Designing a minibinder against ribosomal protein eS24

The target is eS24, a protein of the small ribosomal subunit, from the archaeon Thermofilum.

Target sequence: MAVSSLRIIQEKVNKLVGRRELLVEIHHQGSGTPSRRDVAEALRNMLGTGGSAIVVRKLVTRYGQGVSEALIHIYDSDVKMKMFEPKHILRRNGLIQEQEAKKQEG

Starting binder, 92 residues: GPEEQIKEDGKRMRSVLNKDPEFIKVKNSPEFQEILNSNKSPEEKAKELLKLAEKKGLFLVLAYVESGKQDYGEKGGINLLKYFIEELKKEQ

Here is the predicted structure of the unmutated complex.
Amino acid sequence: MAVSSLRIIQEKVNKLVGRRELLVEIHHQGSGTPSRRDVAEALRNMLGTGGSAIVVRKLVTRYGQGVSEALIHIYDSDVKMKMFEPKHILRRNGLIQEQEAKKQEG
Amino acid sequence: GPEEQIKEDGKRMRSVLNKDPEFIKVKNSPEFQEILNSNKSPEEKAKELLKLAEKKGLFLVLAYVESGKQDYGEKGGINLLKYFIEELKKEQ
């Protein structure tokens, strides 16, 4: 696993939407930038939460440090996640079926 | 782009809210229909809808506005409501 450790820097509870909004620091020294899936799994293991309600909104790696920062949403339920999280973010996280689109761009 | 994303969210918001009994009651009210059918600008309609949602306790509408602000910036909630209203007009 590319993630060595994960630390929650900030947490904000959005009561109206029913989600936790986390800013996390990710250490992956000696590895490349972790995938959104790697980050979600590491956070799930850290928090002991089962299920698919973790969404990685943004993942940015700091050059030369083996450290990344991520903005993460954790929803109370899949229903709330699908209500509020934009579809393009859900697709990027592999949380909804992506239509067959052989990305020539990559 | 961001405008396409907000438009997609507006379509989803319409689909979700058309299944919400509390919203359906308000949508069918004269107050809401006056907003929808007025000659006011889309932004003014969105602001009036927000006020009506606050008055009627339409928490799901308020949740979408809050999410829009966080996703698309300070005006993101109002911009989302503008596209939501546009979607509702297509039903007429």
């Amino acid at each position: 696993m590319a993630v060595s450790s994960l630390r929650i820097i900030q947490e904000k509870v959005n009561k109206l939407v029913g989600r936790r909004e986390l800013l996390v620091e990710i250490h992956h020294q000696g590895s490349g930038t972790p995938s959104r899936r790697d980050v979600a799994e590491a956070l799930r293991n850290m928090l002991g939460t089962g299920g698919s309600a973790i969404v990685v909104r943004k993942l940015v790696t700091r050059y030369g440090q083996g450290v990344s920062e991520a903005l993460i949403h954790i929803y109370d339920s899949d229903v709330k996640m699908k209500m509020f999280e934009p579809k393009h973010i859900l697709r990027r996280n592999g949380l909804i079926q992506e239509q067959e689109a052989k990305k020539q761009e990559g | 782009g961001p405008e396409e994303q907000i438009k997609e969210d507006g379509k989803r918001m319409r689909s979700v809210l058309n299944k919400d009994p509390e919203f359906i009651k308000v949508k069918n009210s004269p107050e809401f229909q006056e907003i929808l059918n007025s000659n006011k600008s889309p932004e003014e309609k969105a602001k009036e809808l927000l006020k009506l949602a606050e008055k009627k306790g339409l928490f799901l509408v308020l949740a979408y506005v809050e999410s829009g602000k966080q996703d698309y910036g300070e005006k993101g909630g109002i911009n989302l409501l503008k596209y939501f209203i546009e979607e509702l007009k297509k039903e007429q």

The target's site combines a largely helical stretch, Lys82 to His88, with a loop bearing Leu16 and Val17 and the strand residues Arg19 and Arg57. The binder meets it with helix 1 (including positions 5 to 16) and helix 5 (including 59 to 71). All structures and binding outcomes here come from computation, not measurement. Each round edits the working design, the best binder so far, and is judged against it.

Round 1 makes the edit D9Y. The binder's Asp9 only grazes target Pro86. Predicted binding is essentially unchanged, so the edit is set aside. Tyr9 lies against target Phe84 and hydrogen-bonds to its backbone, but binder Arg12 loses its Phe84 contacts and its packing against target Met83, so gain and loss may cancel.

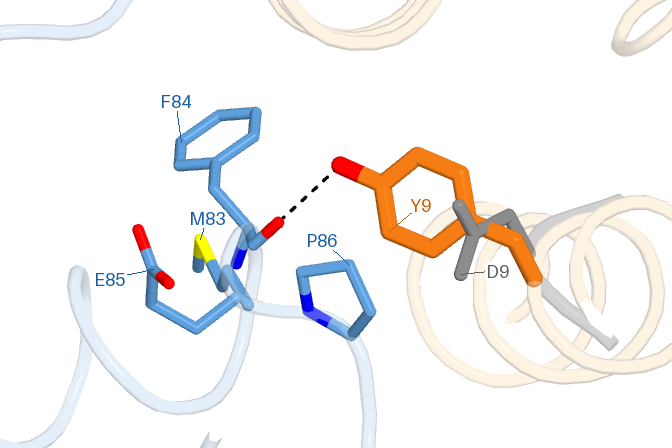
D9Y, with the old side chain gray, the new one orange, and target Met83, Phe84, Glu85 and Pro86 blue. Throughout, dashed lines are the polar contacts of just the one model drawn; some don't hold up in repeat predictions, and the text doesn't count them.

Round 2 tries R12Q. Binder Arg12 hydrogen-bonds to the target backbone from Lys82 through Glu85 and rests against Met83 and Phe84. The variant underperforms in silico, and no reliable bound structure emerges. Glutamine, shorter and neutral, probably cannot span the backbone as arginine does.

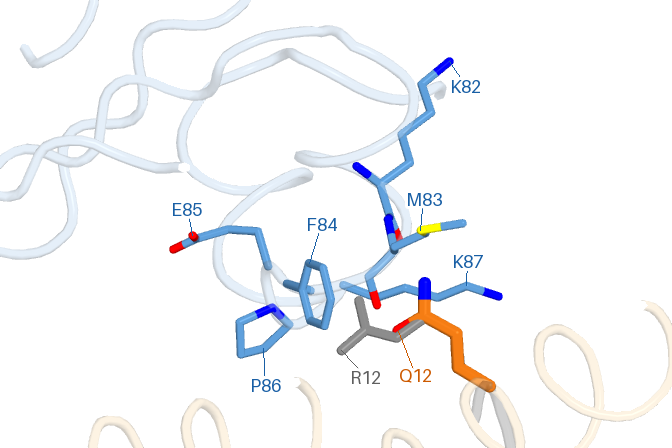
R12Q, overlaid on the earlier pose, beside target Lys82 through Lys87.

Round 3 combines Y64K/S67T. Binder Tyr64 sits against target Met83 and Phe84 and hydrogen-bonds to the Met83 backbone, while Ser67 brushes target Val17, Arg19 and Phe84. The result is a predicted loss, with uncertain placement. Lysine may suit this hydrophobic patch poorly, but the edits cannot be separated.

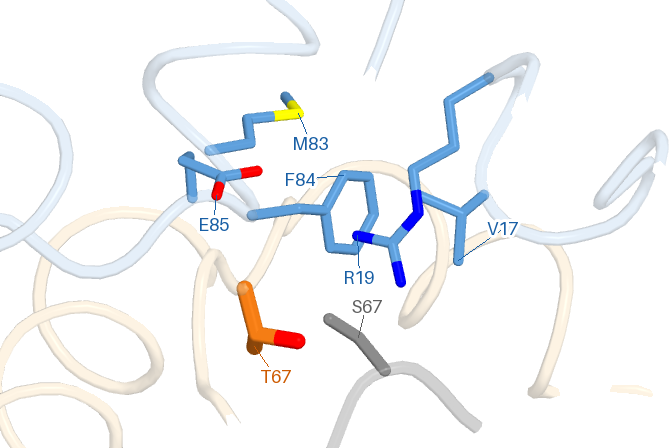
S67T, overlaid on the earlier pose, near target Val17, Arg19 and Phe84.

Round 4, Y64F, removes only the hydroxyl from that same tyrosine. Predicted binding is weaker. The model is too uncertain to give new contacts, but since the ring remains, the hydrogen bond to target Met83 probably matters.

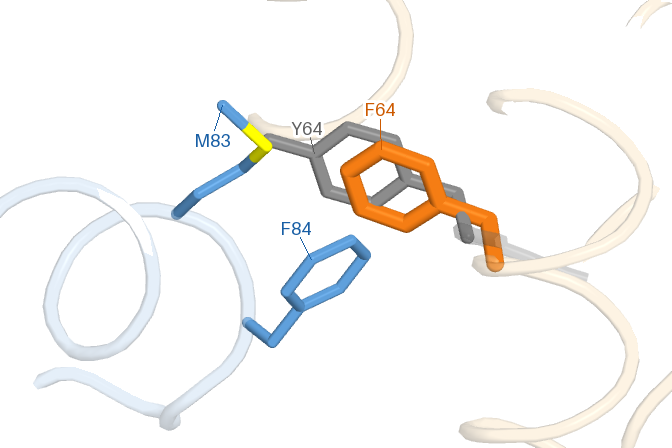
Y64F beside target Met83 and Phe84.

Round 5 tests L62M/E66M. Binder Leu62 skims target Leu16, and Glu66 leans against it. The calculation disfavors the pair and settles on no dependable arrangement. Flexible methionines apparently bring no net benefit by this loop, though the cause is unclear.

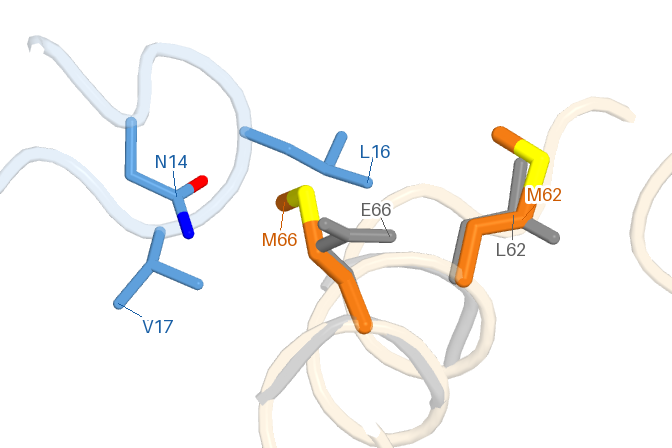
L62M/E66M, overlaid on the earlier pose, near target Asn14, Leu16 and Val17.

Round 6, Y64V, puts a small branched residue in place of the ring covering target Met83 and Phe84. It scores below the working design, with no trustworthy complex. Valine lacks both tyrosine's reach and its hydroxyl, which plausibly explains the loss.

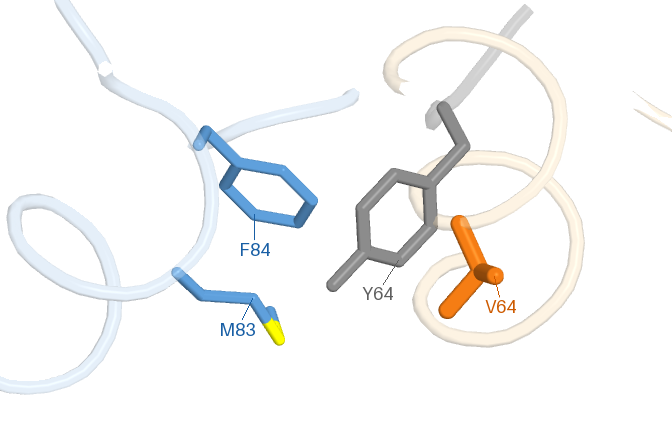
Y64V beside target Met83 and Phe84.

Round 7 introduces F59S/E66D. Both binder residues meet target Leu16, Phe59 faintly and Glu66 more closely. The pair underperforms in silico, and its contacts cannot be assigned. Aspartate may be too short, or either new residue may weaken the helix.

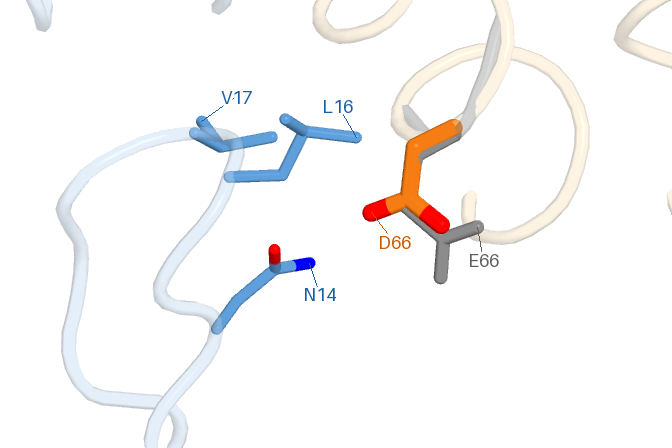
E66D, overlaid on the earlier pose, near target Asn14, Leu16 and Val17.

Round 8, R12Q/E66Y, replaces the arginine holding the target backbone and the glutamate against target Leu16. Predicted binding weakens, and the bound position is unresolved. R12Q was already disfavored alone, so this says little about Tyr66. The starting binder remains the working design.

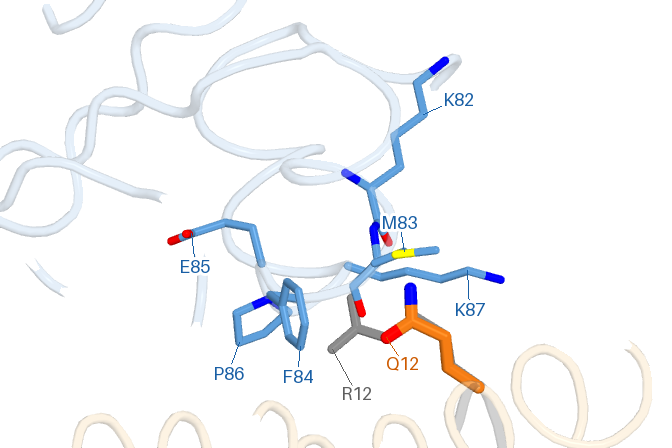
R12Q, overlaid on the earlier pose, with target Lys82 through Lys87.

Round 9 makes K11R/V16F. Binder Lys11 has no lasting contact with the target, while Val16 touches target Met83. This is a predicted gain, and both edits are kept. Phe16 reaches target Lys82 as well as Met83, and binder Leu60 now meets Met83 too. Arg11 still has no stable partner. Fuller packing by the large ring is the likelier explanation, although neither edit is tested alone.

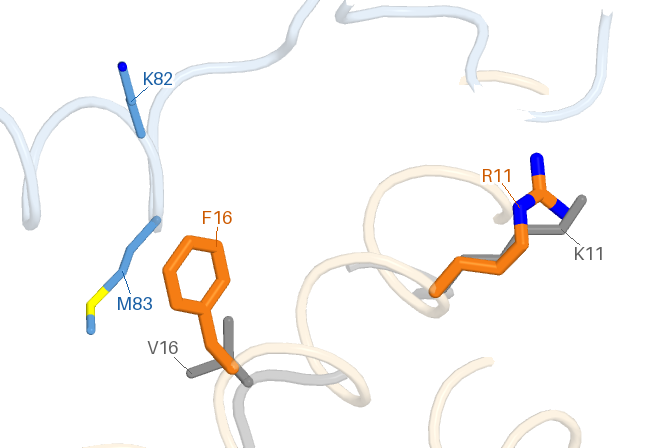
K11R/V16F with target Lys82 and Met83.

Round 10 tries E8K/R12S. Binder Glu8 now lies along target Lys87 and forms a salt bridge with it, and Arg12 retains its backbone hydrogen bonds. The variant scores far below the working design and cannot be placed reliably. Lys8 would bring like charges together, and serine is much shorter than arginine, so both may contribute.

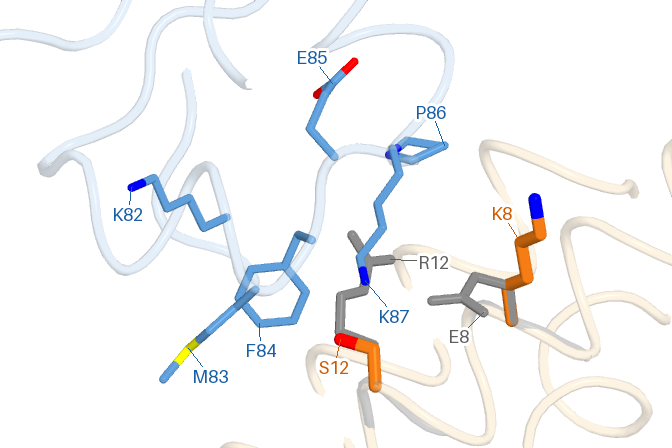
E8K/R12S, overlaid on the earlier pose, beside target Lys82 through Lys87.

Round 11 tests D71N. Binder Asp71 forms a salt bridge with target Arg57 and rests on Pro86. The edit outperforms the working design in silico and is carried forward. Asn71 hydrogen-bonds to Arg57, still touches Pro86, and adds a hydrogen bond to the target's Phe84 backbone. Binder Ser67 settles against Phe84, while Arg12 loses its bond there and gains packing with target Lys82. Unlike a carboxylate, an amide both donates and accepts hydrogen bonds, which may be worth more here than the charge.

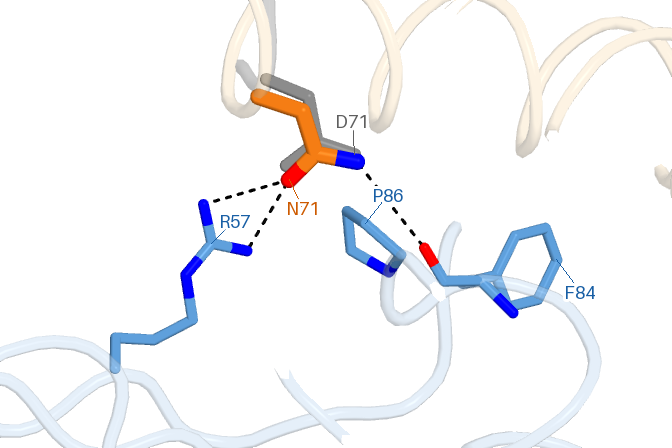
D71N among target Arg57, Phe84 and Pro86.

Round 12, F59G, removes a ring that only brushes target Leu16. Predicted binding is stronger, and Gly59 joins the working design. Its contact with Leu16 remains marginal. Binder Asp9 gains packing against target Pro86, while Arg12 loses packing with target Lys82 and its bond to Met83, and Ser67 loses a bond to target Phe84. These contacts do not explain the gain.

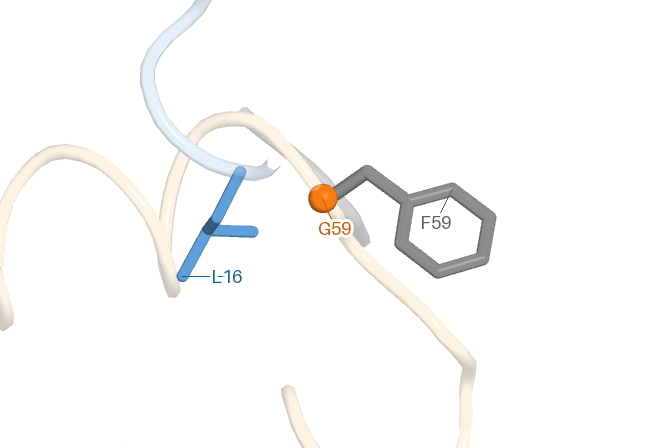
F59G near target Leu16.

Round 13 introduces G59E/Q70E. Binder Gly59 scarcely reaches target Leu16, and Gln70 hydrogen-bonds to target Arg19. The pair is disfavored by the calculation. Glu70 makes salt bridges with target Lys12 and Arg19 and a hydrogen bond to Asn14, but also sits close to target Glu21. Glu59 remains peripheral. Repulsion from Glu21, or the cost of taking charged groups out of water, may outweigh the new bonds, though either edit could be responsible.

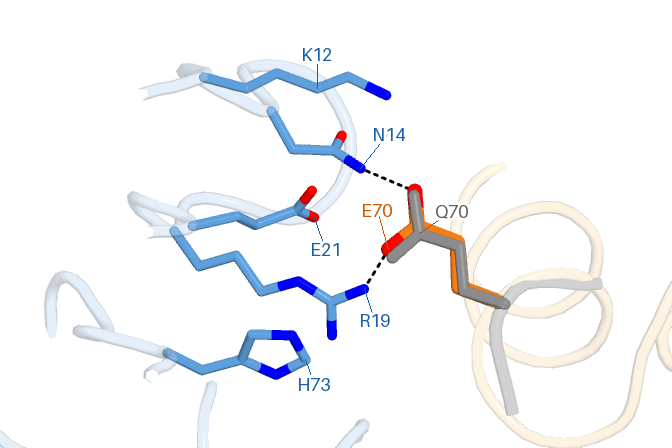
Q70E among target Lys12, Asn14, Arg19 and Glu21.

Round 14, Y64K/Q70M, replaces the ring lying on target Met83 and Phe84 and the amide bonded to target Arg19. The predicted loss is large, and no credible complex results. Methionine cannot reproduce the amide's hydrogen bonding, and every variant lacking Tyr64 has fallen short, so the effects may add.

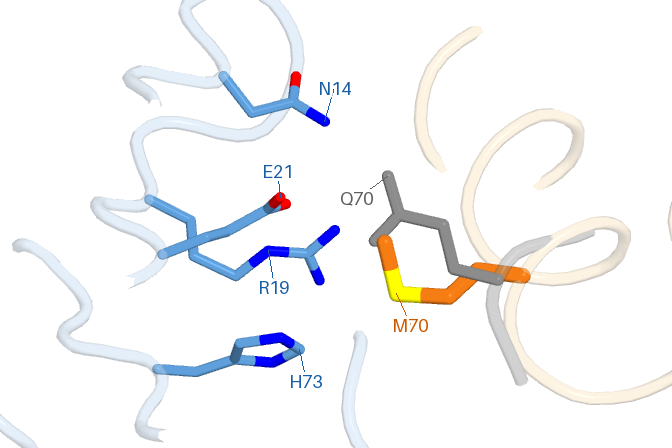
Q70M near target Asn14, Arg19, Glu21 and His73.

Round 15 combines D9Y/S67V. Binder Asp9 now contacts target Pro86, and Ser67 contacts target Phe84. The calculation favors the pair, and both edits stay. Tyr9 covers Phe84 and Pro86 and hydrogen-bonds to the Phe84 backbone, while Val67 meets target Val17 and Phe84. Binder Arg12 regains its hold on target Met83, and Gln5 its bond to target His88, though Asn71 leaves target Pro86. Better burial of Phe84 is a plausible reason. D9Y alone was neutral in an earlier design, so the gain could come from valine, the combination or the changed surroundings.

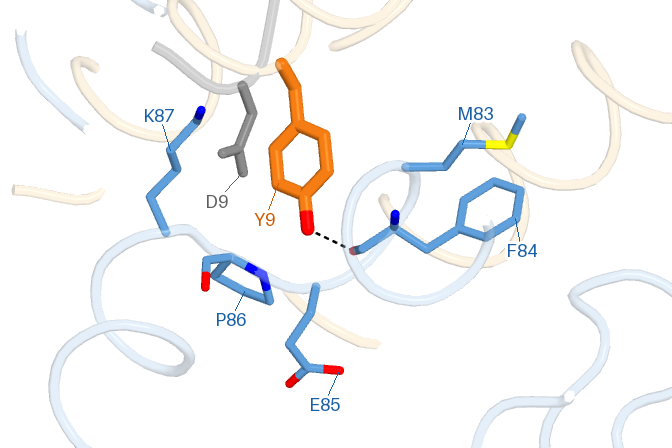
D9Y beside target Met83 through Lys87.

Round 16 tries R12L. Binder Arg12 hydrogen-bonds to the backbone of target Lys82, Met83 and Glu85 and lies against Met83. Predicted binding is much weaker. Leu12 hardly reaches these residues, and although binder Glu8 gains contacts, Asn71 loses its bond to target Arg57 and Glu66 its contact with target Val17. A hydrophobic side chain apparently cannot replace arginine's hydrogen bond donors.

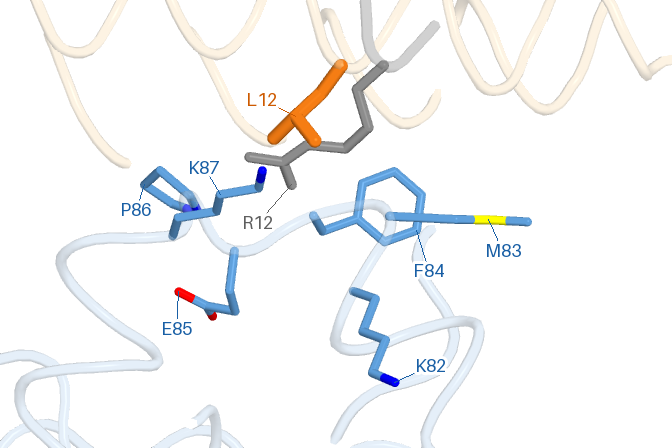
R12L beside target Lys82 through Lys87.

Round 17, Q70N, shortens the side chain bonded to target Arg19. It scores about level with the working design and is not adopted. Asn70 only skirts target Asn14, Arg19 and Glu21, but binder Glu66 gains a hydrogen bond to Asn14, which may compensate.

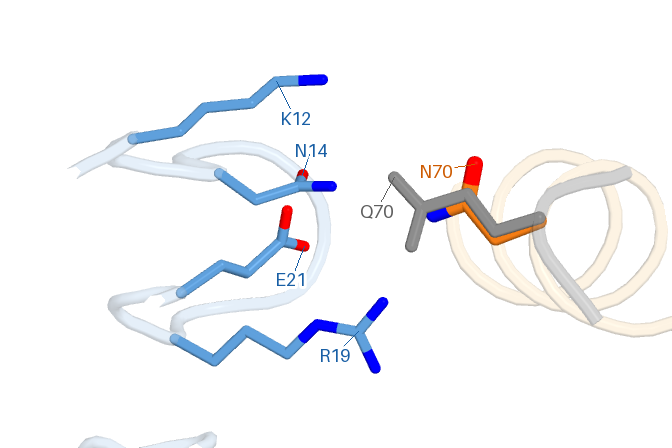
Q70N near target Lys12, Asn14, Arg19 and Glu21.

Round 18 tests L60I, where the binder's leucine touches target Met83 and Phe84. The calculation shows no clear preference, so leucine stays. Ile60 keeps only the Met83 contact, suggesting that reaching Phe84 from here is dispensable.

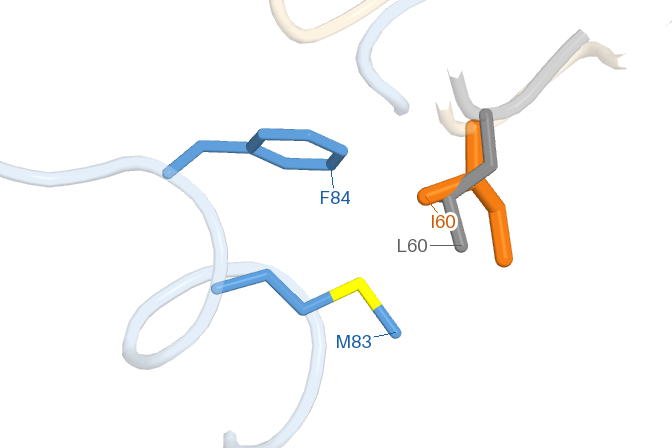
L60I beside target Met83 and Phe84.

Round 19 makes F16M, replacing the ring against target Lys82 and Met83. Predicted binding is much the same, and the working design keeps phenylalanine. Binder Met16 contacts Met83 alone, so a sizable hydrophobic side chain may suffice, aromatic or not.

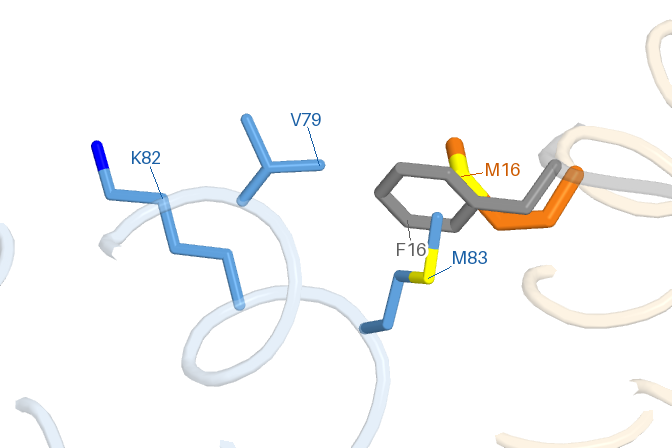
F16M near target Val79, Lys82 and Met83.

The best design overall is that of round 15. It carries D9Y/K11R/V16F/F59G/S67V/D71N, scores far above the start, and has a confidently predicted interface.

Final sequence: GPEEQIKEYGRRMRSFLNKDPEFIKVKNSPEFQEILNSNKSPEEKAKELLKLAEKKGLGLVLAYVEVGKQNYGEKGGINLLKYFIEELKKEQ

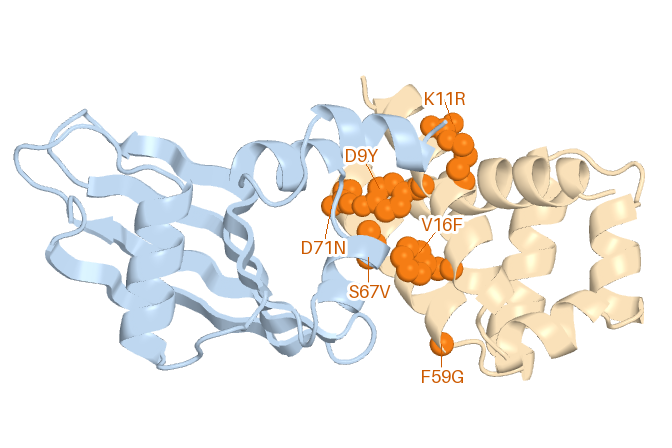
The final complex, with the target pale blue, the binder pale orange and side chains that differ from the start as orange spheres.

For this target, the predictions favor a binder that covers the side chains of target Met83 and Phe84 while hydrogen-bonding to the backbone around them. The clearest preferences in the binder are for Arg12, a long hydrogen bond donor, and Tyr64, a ring with a hydroxyl. Around them, the favored design has tyrosine at 9, a large hydrophobic residue at 16, leucine or isoleucine at 60, and compact Ala63 and Val67 against target Val17 and Phe84, though their separate contributions are not established.

At the polar edge, the predictions favor asparagine over aspartate at binder position 71, facing target Arg57, and accept either amide at 70, near target Arg19. They argue against replacing Arg12 or Tyr64, even with something as similar as phenylalanine for tyrosine. More tentatively, since these edits came only in pairs, they disfavor changing binder Glu66, placing lysine opposite target Lys87, or putting an acid beside target Glu21, even when it brings new salt bridges.